Student: What surface does this 66-residue minibinder cover on its target, 2-amino-4-hydroxy-6-hydroxymethyldihydropteridine pyrophosphokinase from Terriglobales?

Target: MTSAETHTAYIGLGSNLRSPAGTPAETIEAAIRELERIGKVTARSSLYETAPVGLTEQPSFINAVVSFRTSDQPDNFLEKLLAIERSFGRDRKTSTPKGPRTLDLDLLLVDELVVNTPSLSLPHPALADRRFVLAPLAEICPELQHPVLNKSMRDLLAALPNDGANSIDRVRILPPHP

Starting binder: MEEKLTEEEIKELIKLLKEMPSIINAKNFKRVYLKERKDLKTPEERKKKMREILKKYVKNPDLYRR

The two are predicted to dock like this:
């Protein structure tokens, strides 16, 4: 029963609140373990600390990216990601935009797919604009091409301005955990 | 020498994708579009062709699978 086509998905992870799993870093680690239960994590980035932007003062984020193999269709996979978010205490009904959260799981890319439906946008619409996404993604997949922009993750990262939300100083790679 | 989408064509594709709900494979779309536009010389002809192909792809997504 191996007729199902497999896909490579790229998932952004973020946390700046404690969850049942612990600190934001511990939450990211636990989320990666949950992903391993529903598919195969094929690469994972370092953890990054990202200074917040948006509404008000809030803690720094811990961000990471993983590459992931799955046989799920994108909509079904998105539902599984949302279920994992909820298991870490994320309530999207009560969350403020750009505010603190226990866990974000963002679907960034799935193969060469371009999706624009009410429930899903691929490539993620902010992928090319966010250092906290591109830095970890280029760490693990520097040669990966954006399916629309025809630029590698390395080139997209290099093209980001060093100002505002994308200042290099706002996104710092963290040493590996013991 | 392999042809690729120009920057103008990338901008137009992004615009068109925002205008219509779609699920496309970008590699397959590019292959079909680049083949069909090779004799079209003006930006206006190319934009029209791109929209034409996208509309067919959105209505029948299996059309461009190979």
């Amino acid at each position: 029963m191996t007729s199902a086509e497999t896909h490579t998905a790229y998932i952004g992870l973020g946390s700046n609140l404690r969850s049942p799993a612990g600190t934001p870093a511990e939450t990211i680690e636990a989320a990666i373990r949950e992903l391993e239960r529903i598919g195969k994590v094929t690469a994972r980035s370092s953890l990054y600390e990202t200074a917040p932007v948006g509404l008000t003062e809030q803690p720094s984020f811990i961000n990471a990216v993983v590459s992931f193999r799955t046989s799920d269709q994108p909509d079904n996979f998105l539902e599984k990601l949302l279920a994992i978010e909820r298991s870490f205490g994320r309530d999207r009904k009560t969350s403020t935009p750009k505010g603190p959260r226990t866990l974000d799981l963002d679907l960034l890319l799935v193969d060469e797919l371009v999706v624009n439906t009410p429930s899903l946008s691929l490539p993620h619409p902010a992928l090319a604009d966010r250092r906290f996404v591109l830095a970890p993604l280029a760490e693990i997949c520097p040669e990966l091409q954006h399916p629309v922009l025809n630029k590698s993750m390395r080139d997209l990262l290099a093209a980001l301005p060093n100002d505002g939300a994308n200042s290099i100083d706002r996104v710092r790679i963290l040493p590996p955990h013991p | 020498m392999e042809e690729k989408l120009t920057e103008e064509e990338i901008k137009e594709l992004i615009k068109l994708l925002k205008e219509m709900p779609s699920i496309i494979n970008a590699k397959n779309f590019k292959r079909v579009y680049l083949k069909e536009r090779k004799d079209l010389k003006t930006p206006e002809e190319r934009k029209k062709k791109m929209r034409e192909i996208l509309k067919k792809y959105v209505k029948n997504p299996d059309l461009y699978r190979r």

Tutor: It covers a target strand, Leu113 to Thr117, and a nearby loop, Pro147 to Lys151. The binder pairs its own short strand with the first and sets two helices against the second. Structures and outcomes alike are computed predictions, with no assay behind them.

Student: Binder Ile10, in the first helix, rests against target Leu149. What does I10L do?

Tutor: It is predicted to be harmful. No reliable pose emerges. Leucine is just as hydrophobic, so isoleucine's shape probably matters.

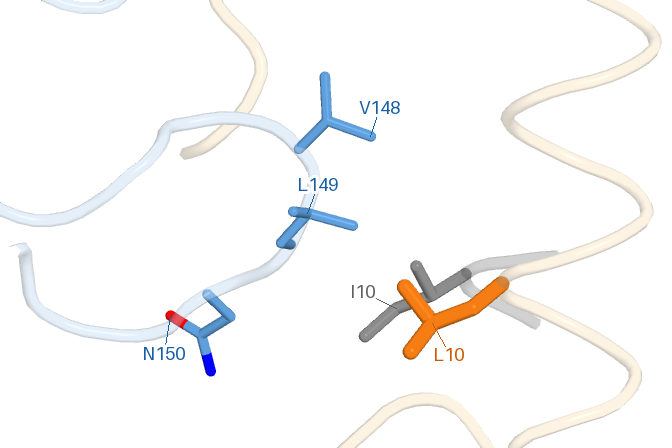
I10L beside target Val148, Leu149 and Asn150, with the old side chain gray, the new one orange and target residues blue. Throughout, dashed lines are the polar contacts of just the one model drawn; the text follows the consensus of the predictions, so the two can differ.

Student: And putting serine by that leucine, with I10S?

Tutor: Also harmful in the prediction. The binder cannot be placed with confidence, perhaps because small, polar serine covers target Leu149 poorly.

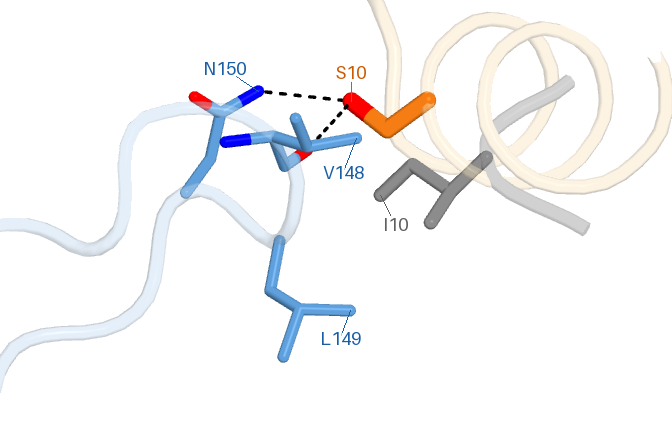
I10S with target Val148, Leu149 and Asn150.

Student: What about I14R+P21Q? Binder Ile14 meets target Val148, while Pro21 grazes target Asn116.

Tutor: The pair is predicted to be harmful, and the pose is again uncertain. A charge beside valine could be costly, but neither mutation is isolated.

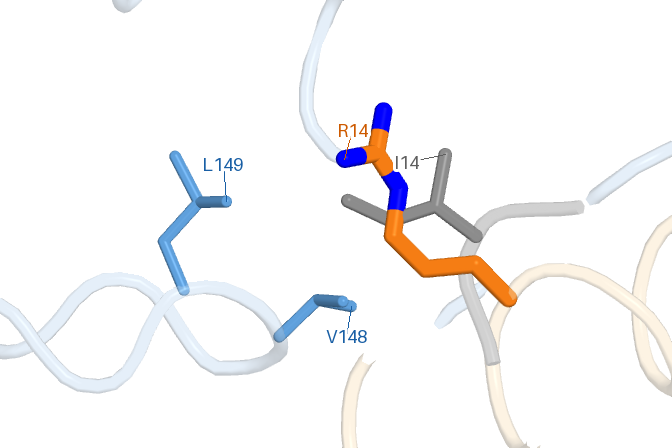
I14R with target Val148 and Leu149.

Student: Binder Ser22 pairs backbone to backbone with target Asn116. How does S22V fare?

Tutor: It is predicted to be helpful and becomes the running best. The pairing persists, and binder Met20 gains a backbone hydrogen bond to Asn116. Valine favors extended conformations, so it may steady the strand.

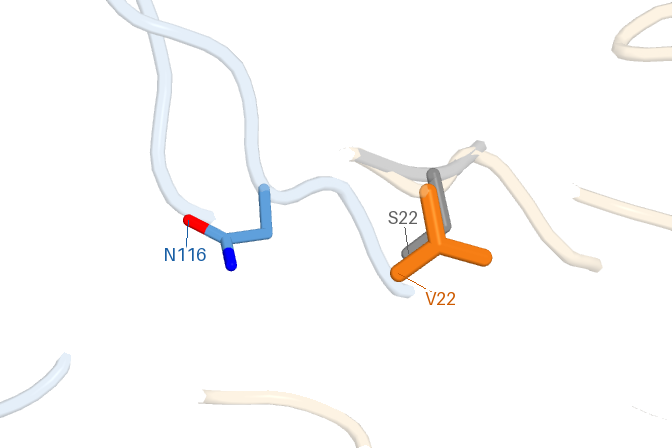
S22V with target Asn116.

Student: Building on that, P21T+I24L? Binder Pro21 skims target Asn116, and Ile24 meets target Val114 through both backbone pairing and packing.

Tutor: This mutant is predicted to be helpful, so both mutations carry forward. Thr21 now lies against target Thr117, while Leu24 keeps the Val114 interactions. The added contact, a better leucine fit, or both could be responsible.

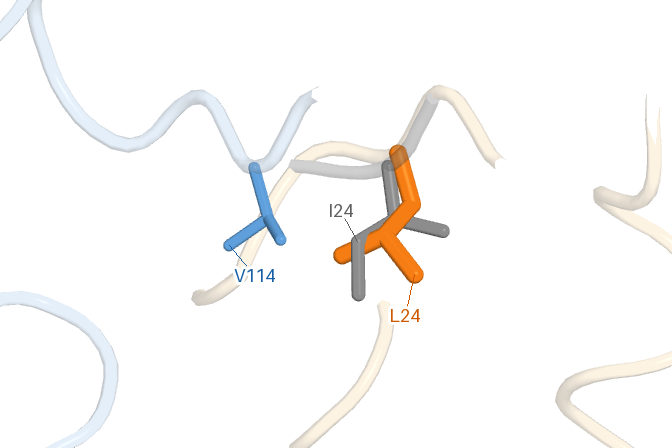
I24L with target Val114.

Student: K35E reverses a charge in the binder's second helix, at a position with no lasting target contact. Does it matter?

Tutor: It is predicted to be harmless, and the running best stays as it is. Glutamate also lacks a steady partner, which probably explains the indifference.

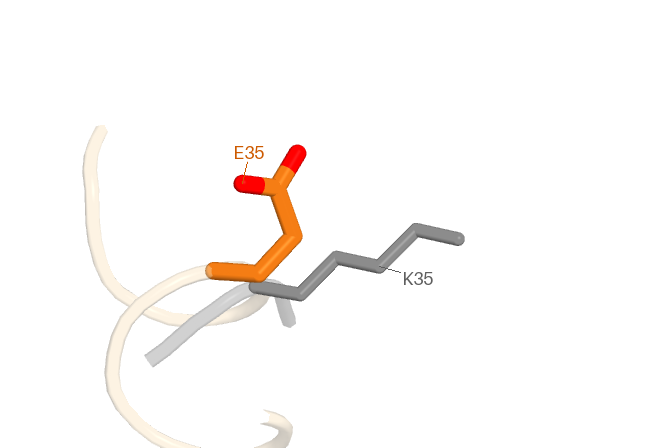
K35E, with no target residue near enough to draw.

Student: Binder Leu17 touches target Val114 and makes a backbone hydrogen bond to Asn116; binder Ile23 covers target Val115 and Thr117. What of L17H+I23L?

Tutor: The prediction is very harmful, with no trustworthy pose. Polar histidine may suit Val114 badly, or leucine may support the strand less well; their effects cannot be separated.

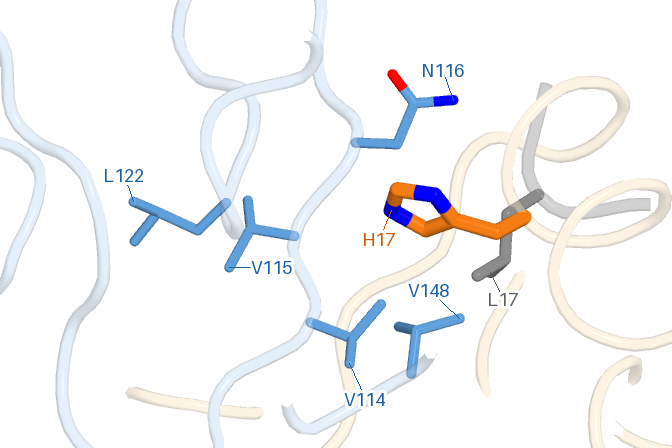
L17H with target Val114, Val115, Asn116, Leu122 and Val148.

Student: And L5K, where the binder's loop leucine only brushes target Asn150?

Tutor: That is predicted to be harmful. Lys5 remains marginal and binder Leu17 gains target Val148, but binder Lys30 loses its hydrogen bonds to target Pro147 and Asn150. The new charge may displace Lys30.

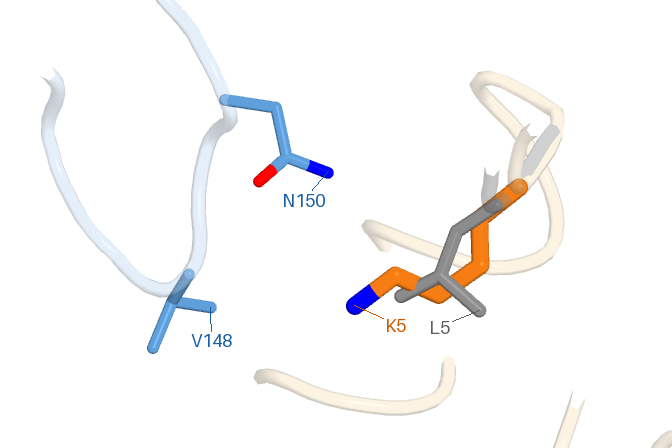
L5K with target Val148 and Asn150.

Student: L17E+K30R changes both that hydrogen-bonding lysine and the leucine against target Val114. What happens?

Tutor: Together they are predicted to be very harmful. Glu17 keeps the backbone bond but leaves Val114. Arg30 holds target Pro147 and trades Asn150 for a salt bridge with Glu112. Binder Leu13 and Met20 also lose their respective contacts with target Val148 and Asn116. Lost packing plausibly outweighs the salt bridge, though either mutation could contribute.

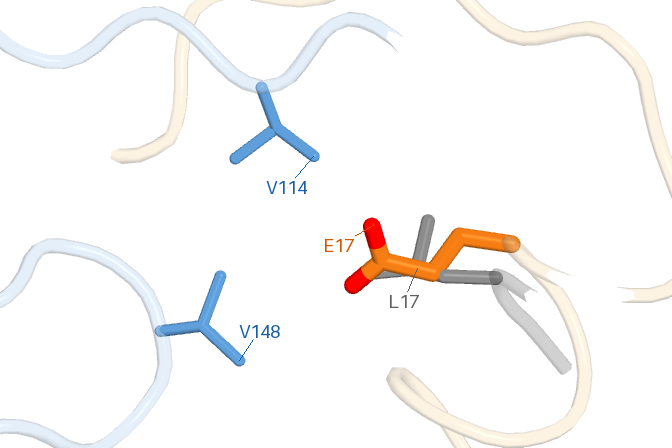
L17E with target Val114 and Val148.

Student: Binder Leu24 sits on target Val114. How about L24V?

Tutor: Harmful, according to the prediction. Pairing and packing both survive, and binder Leu17 gains target Val148, so the contacts do not explain it. Shorter valine may fit less snugly.

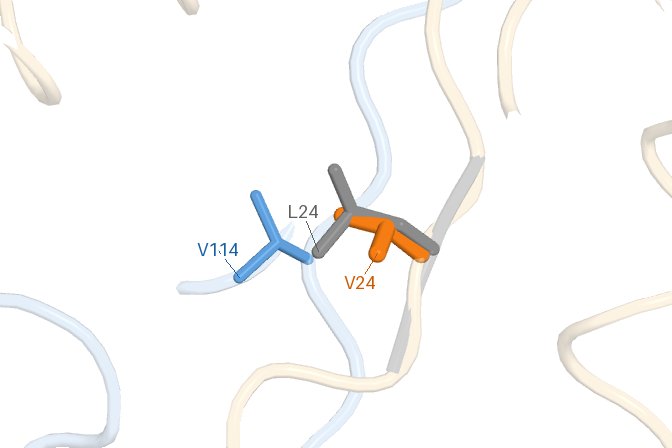
L24V with target Val114.

Student: What does I10P+K30A do? Those binder residues meet target Leu149, and target Pro147 and Asn150, respectively.

Tutor: It is predicted to be strongly harmful. Pro10 still touches Leu149, joined by binder Ile14, but Ala30 holds nothing steadily. Proline can distort a helix and alanine lacks lysine's amino group, so both are suspects.

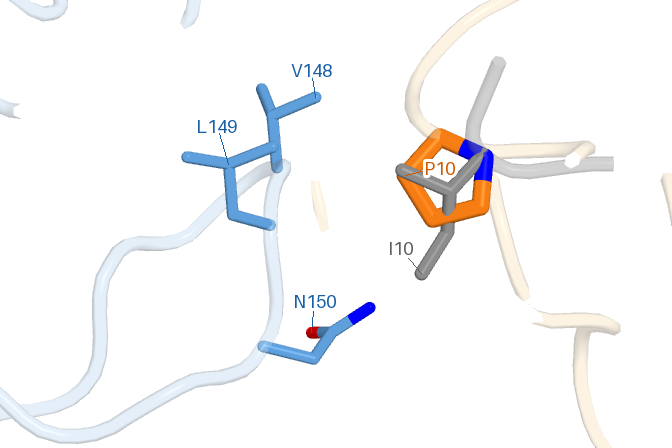
I10P with target Val148, Leu149 and Asn150.

Student: Suppose an aromatic ring replaces the isoleucine on target Leu149, as in I10F?

Tutor: This is predicted to be very harmful. Phe10 meets target Val148 and Asn150 instead. Binder Leu17 replaces Leu13 on Val148, and binder Lys30 loses its bond to Asn150. The ring seems too bulky for the existing arrangement.

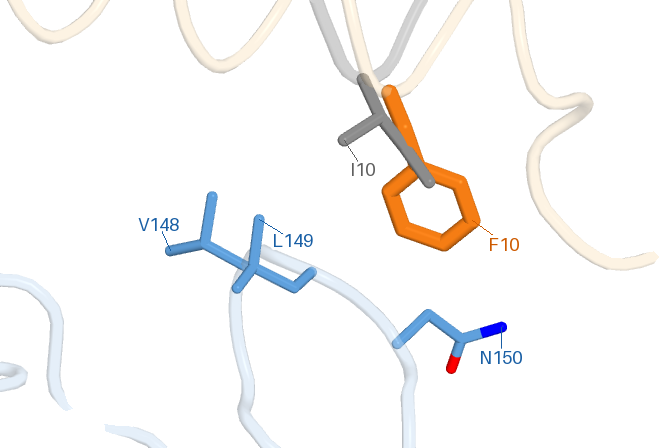
I10F with target Val148, Leu149 and Asn150.

Student: Back to the leucine over target Val114: L24A?

Tutor: The mutation is predicted to be harmful. Backbone pairing remains while the packing disappears, suggesting that the side chain makes its own contribution.

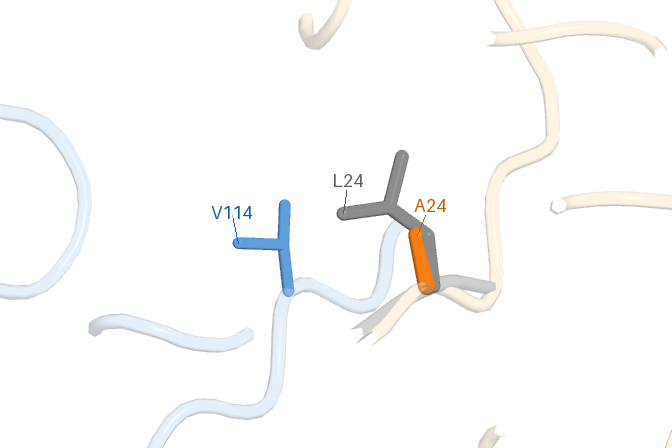
L24A with target Val114.

Student: Binder Lys55, in the third helix, has no persistent target contact. What about K55E?

Tutor: It is predicted to be helpful and joins the running best. Glu55 has no stable target partner either, so direct contacts leave the gain unexplained.

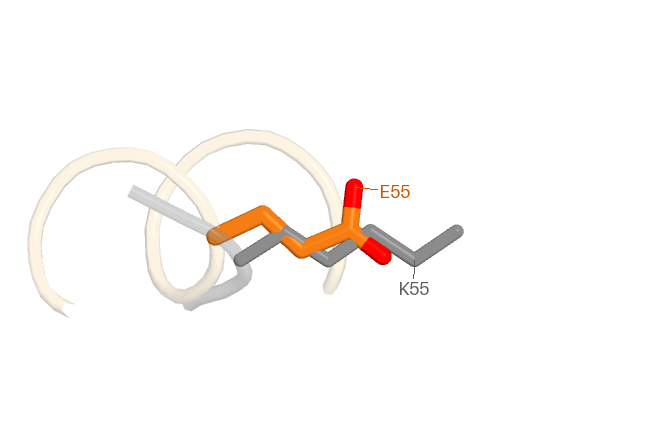
K55E, with no target residue within drawing range.

Student: On that background, what does L24P do where the binder pairs with and covers target Val114?

Tutor: It is predicted to be severely harmful, and no dependable pose results. Proline lacks the backbone amide hydrogen used in strand pairing, a likely cause.

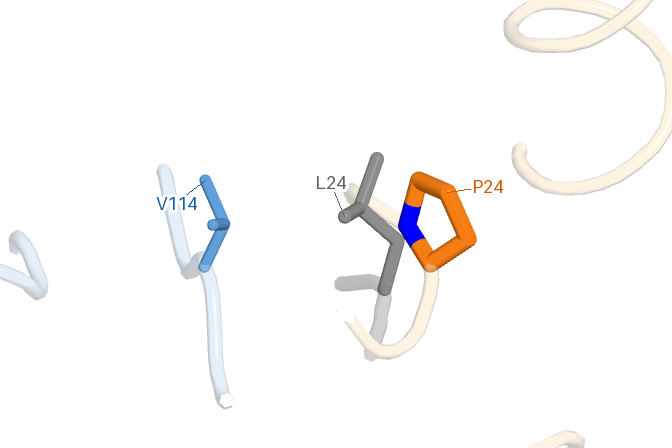
L24P laid onto the earlier design's pose, with target Val114.

Student: And M20K+K30Y? Binder Met20 has a backbone bond to target Asn116, and Lys30 bonds to target Pro147 and Asn150.

Tutor: The combination is predicted to be very harmful. Lys20 retains its backbone bond. Tyr30 leans on Pro147 and bonds to the target backbone there and at Val148, but lacks the Asn150 bond. That loss, the ring's bulk or the charge at position 20 might be responsible.

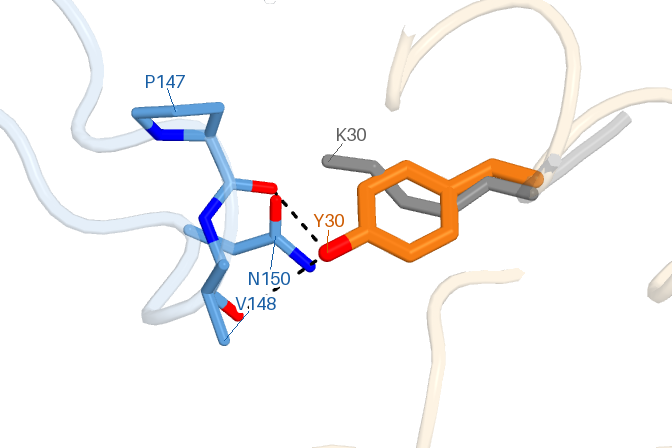
K30Y with target Pro147, Val148 and Asn150.

Student: Binder Glu7 just reaches target Lys151. How does E7D compare?

Tutor: It is predicted to be harmless, but is not carried forward. Shorter aspartate has no consistent contact, suggesting that the glancing one adds little.

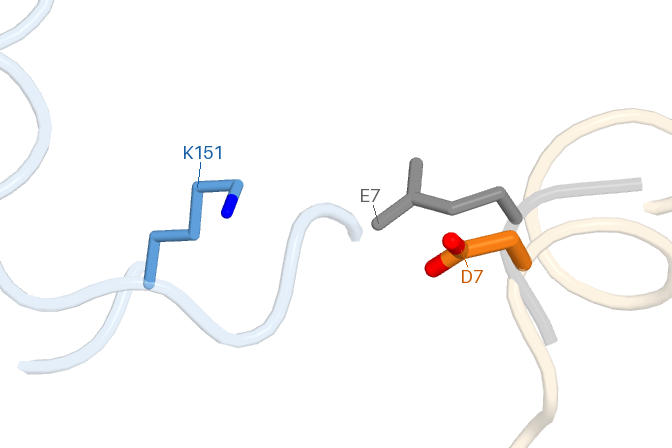
E7D with target Lys151.

Student: Which design is best overall?

Tutor: The one carrying P21T+S22V+I24L+K55E, predicted to be far better than the start. Its confidently modelled interface also has binder Tyr64 hydrogen-bonding to target Gln73 and touching Leu113, and binder Arg65 against target Met1.

Final binder: MEEKLTEEEIKELIKLLKEMTVILNAKNFKRVYLKERKDLKTPEERKKKMREILEKYVKNPDLYRR

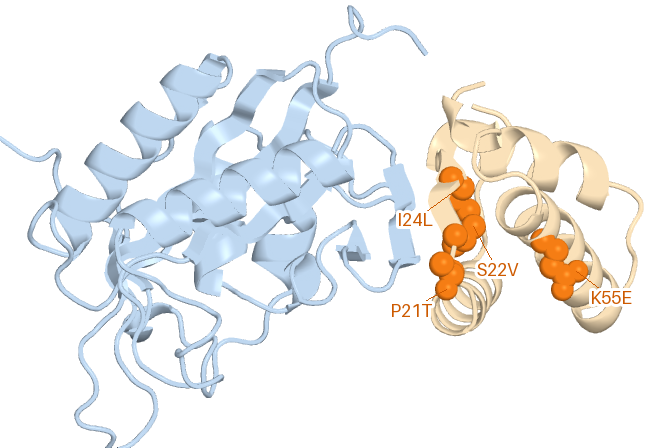
The final complex, with the target pale blue, the binder pale orange and side chains that differ from the start as orange spheres.

Student: So what does this target want from a binder?

Tutor: The predictions favor a strand paired with target Val114 and Asn116, with valine at binder position 22 and a sizeable aliphatic side chain at 24, where leucine beats valine, alanine and especially proline. Threonine at 21 is favored together with that leucine, and glutamate at 55 for unclear reasons.

Against the target loop, they favor isoleucine at binder position 10 over leucine, serine or phenylalanine. They also support keeping the binder's hydrophobic Ile14, Leu17 and Ile23 and its hydrogen-bonding Lys30, although these change only in double mutants. They disfavor lysine at position 5 and, more tentatively, polar or charged residues on the hydrophobic face, proline in the first helix, and giving up the hydrogen bond to target Asn150.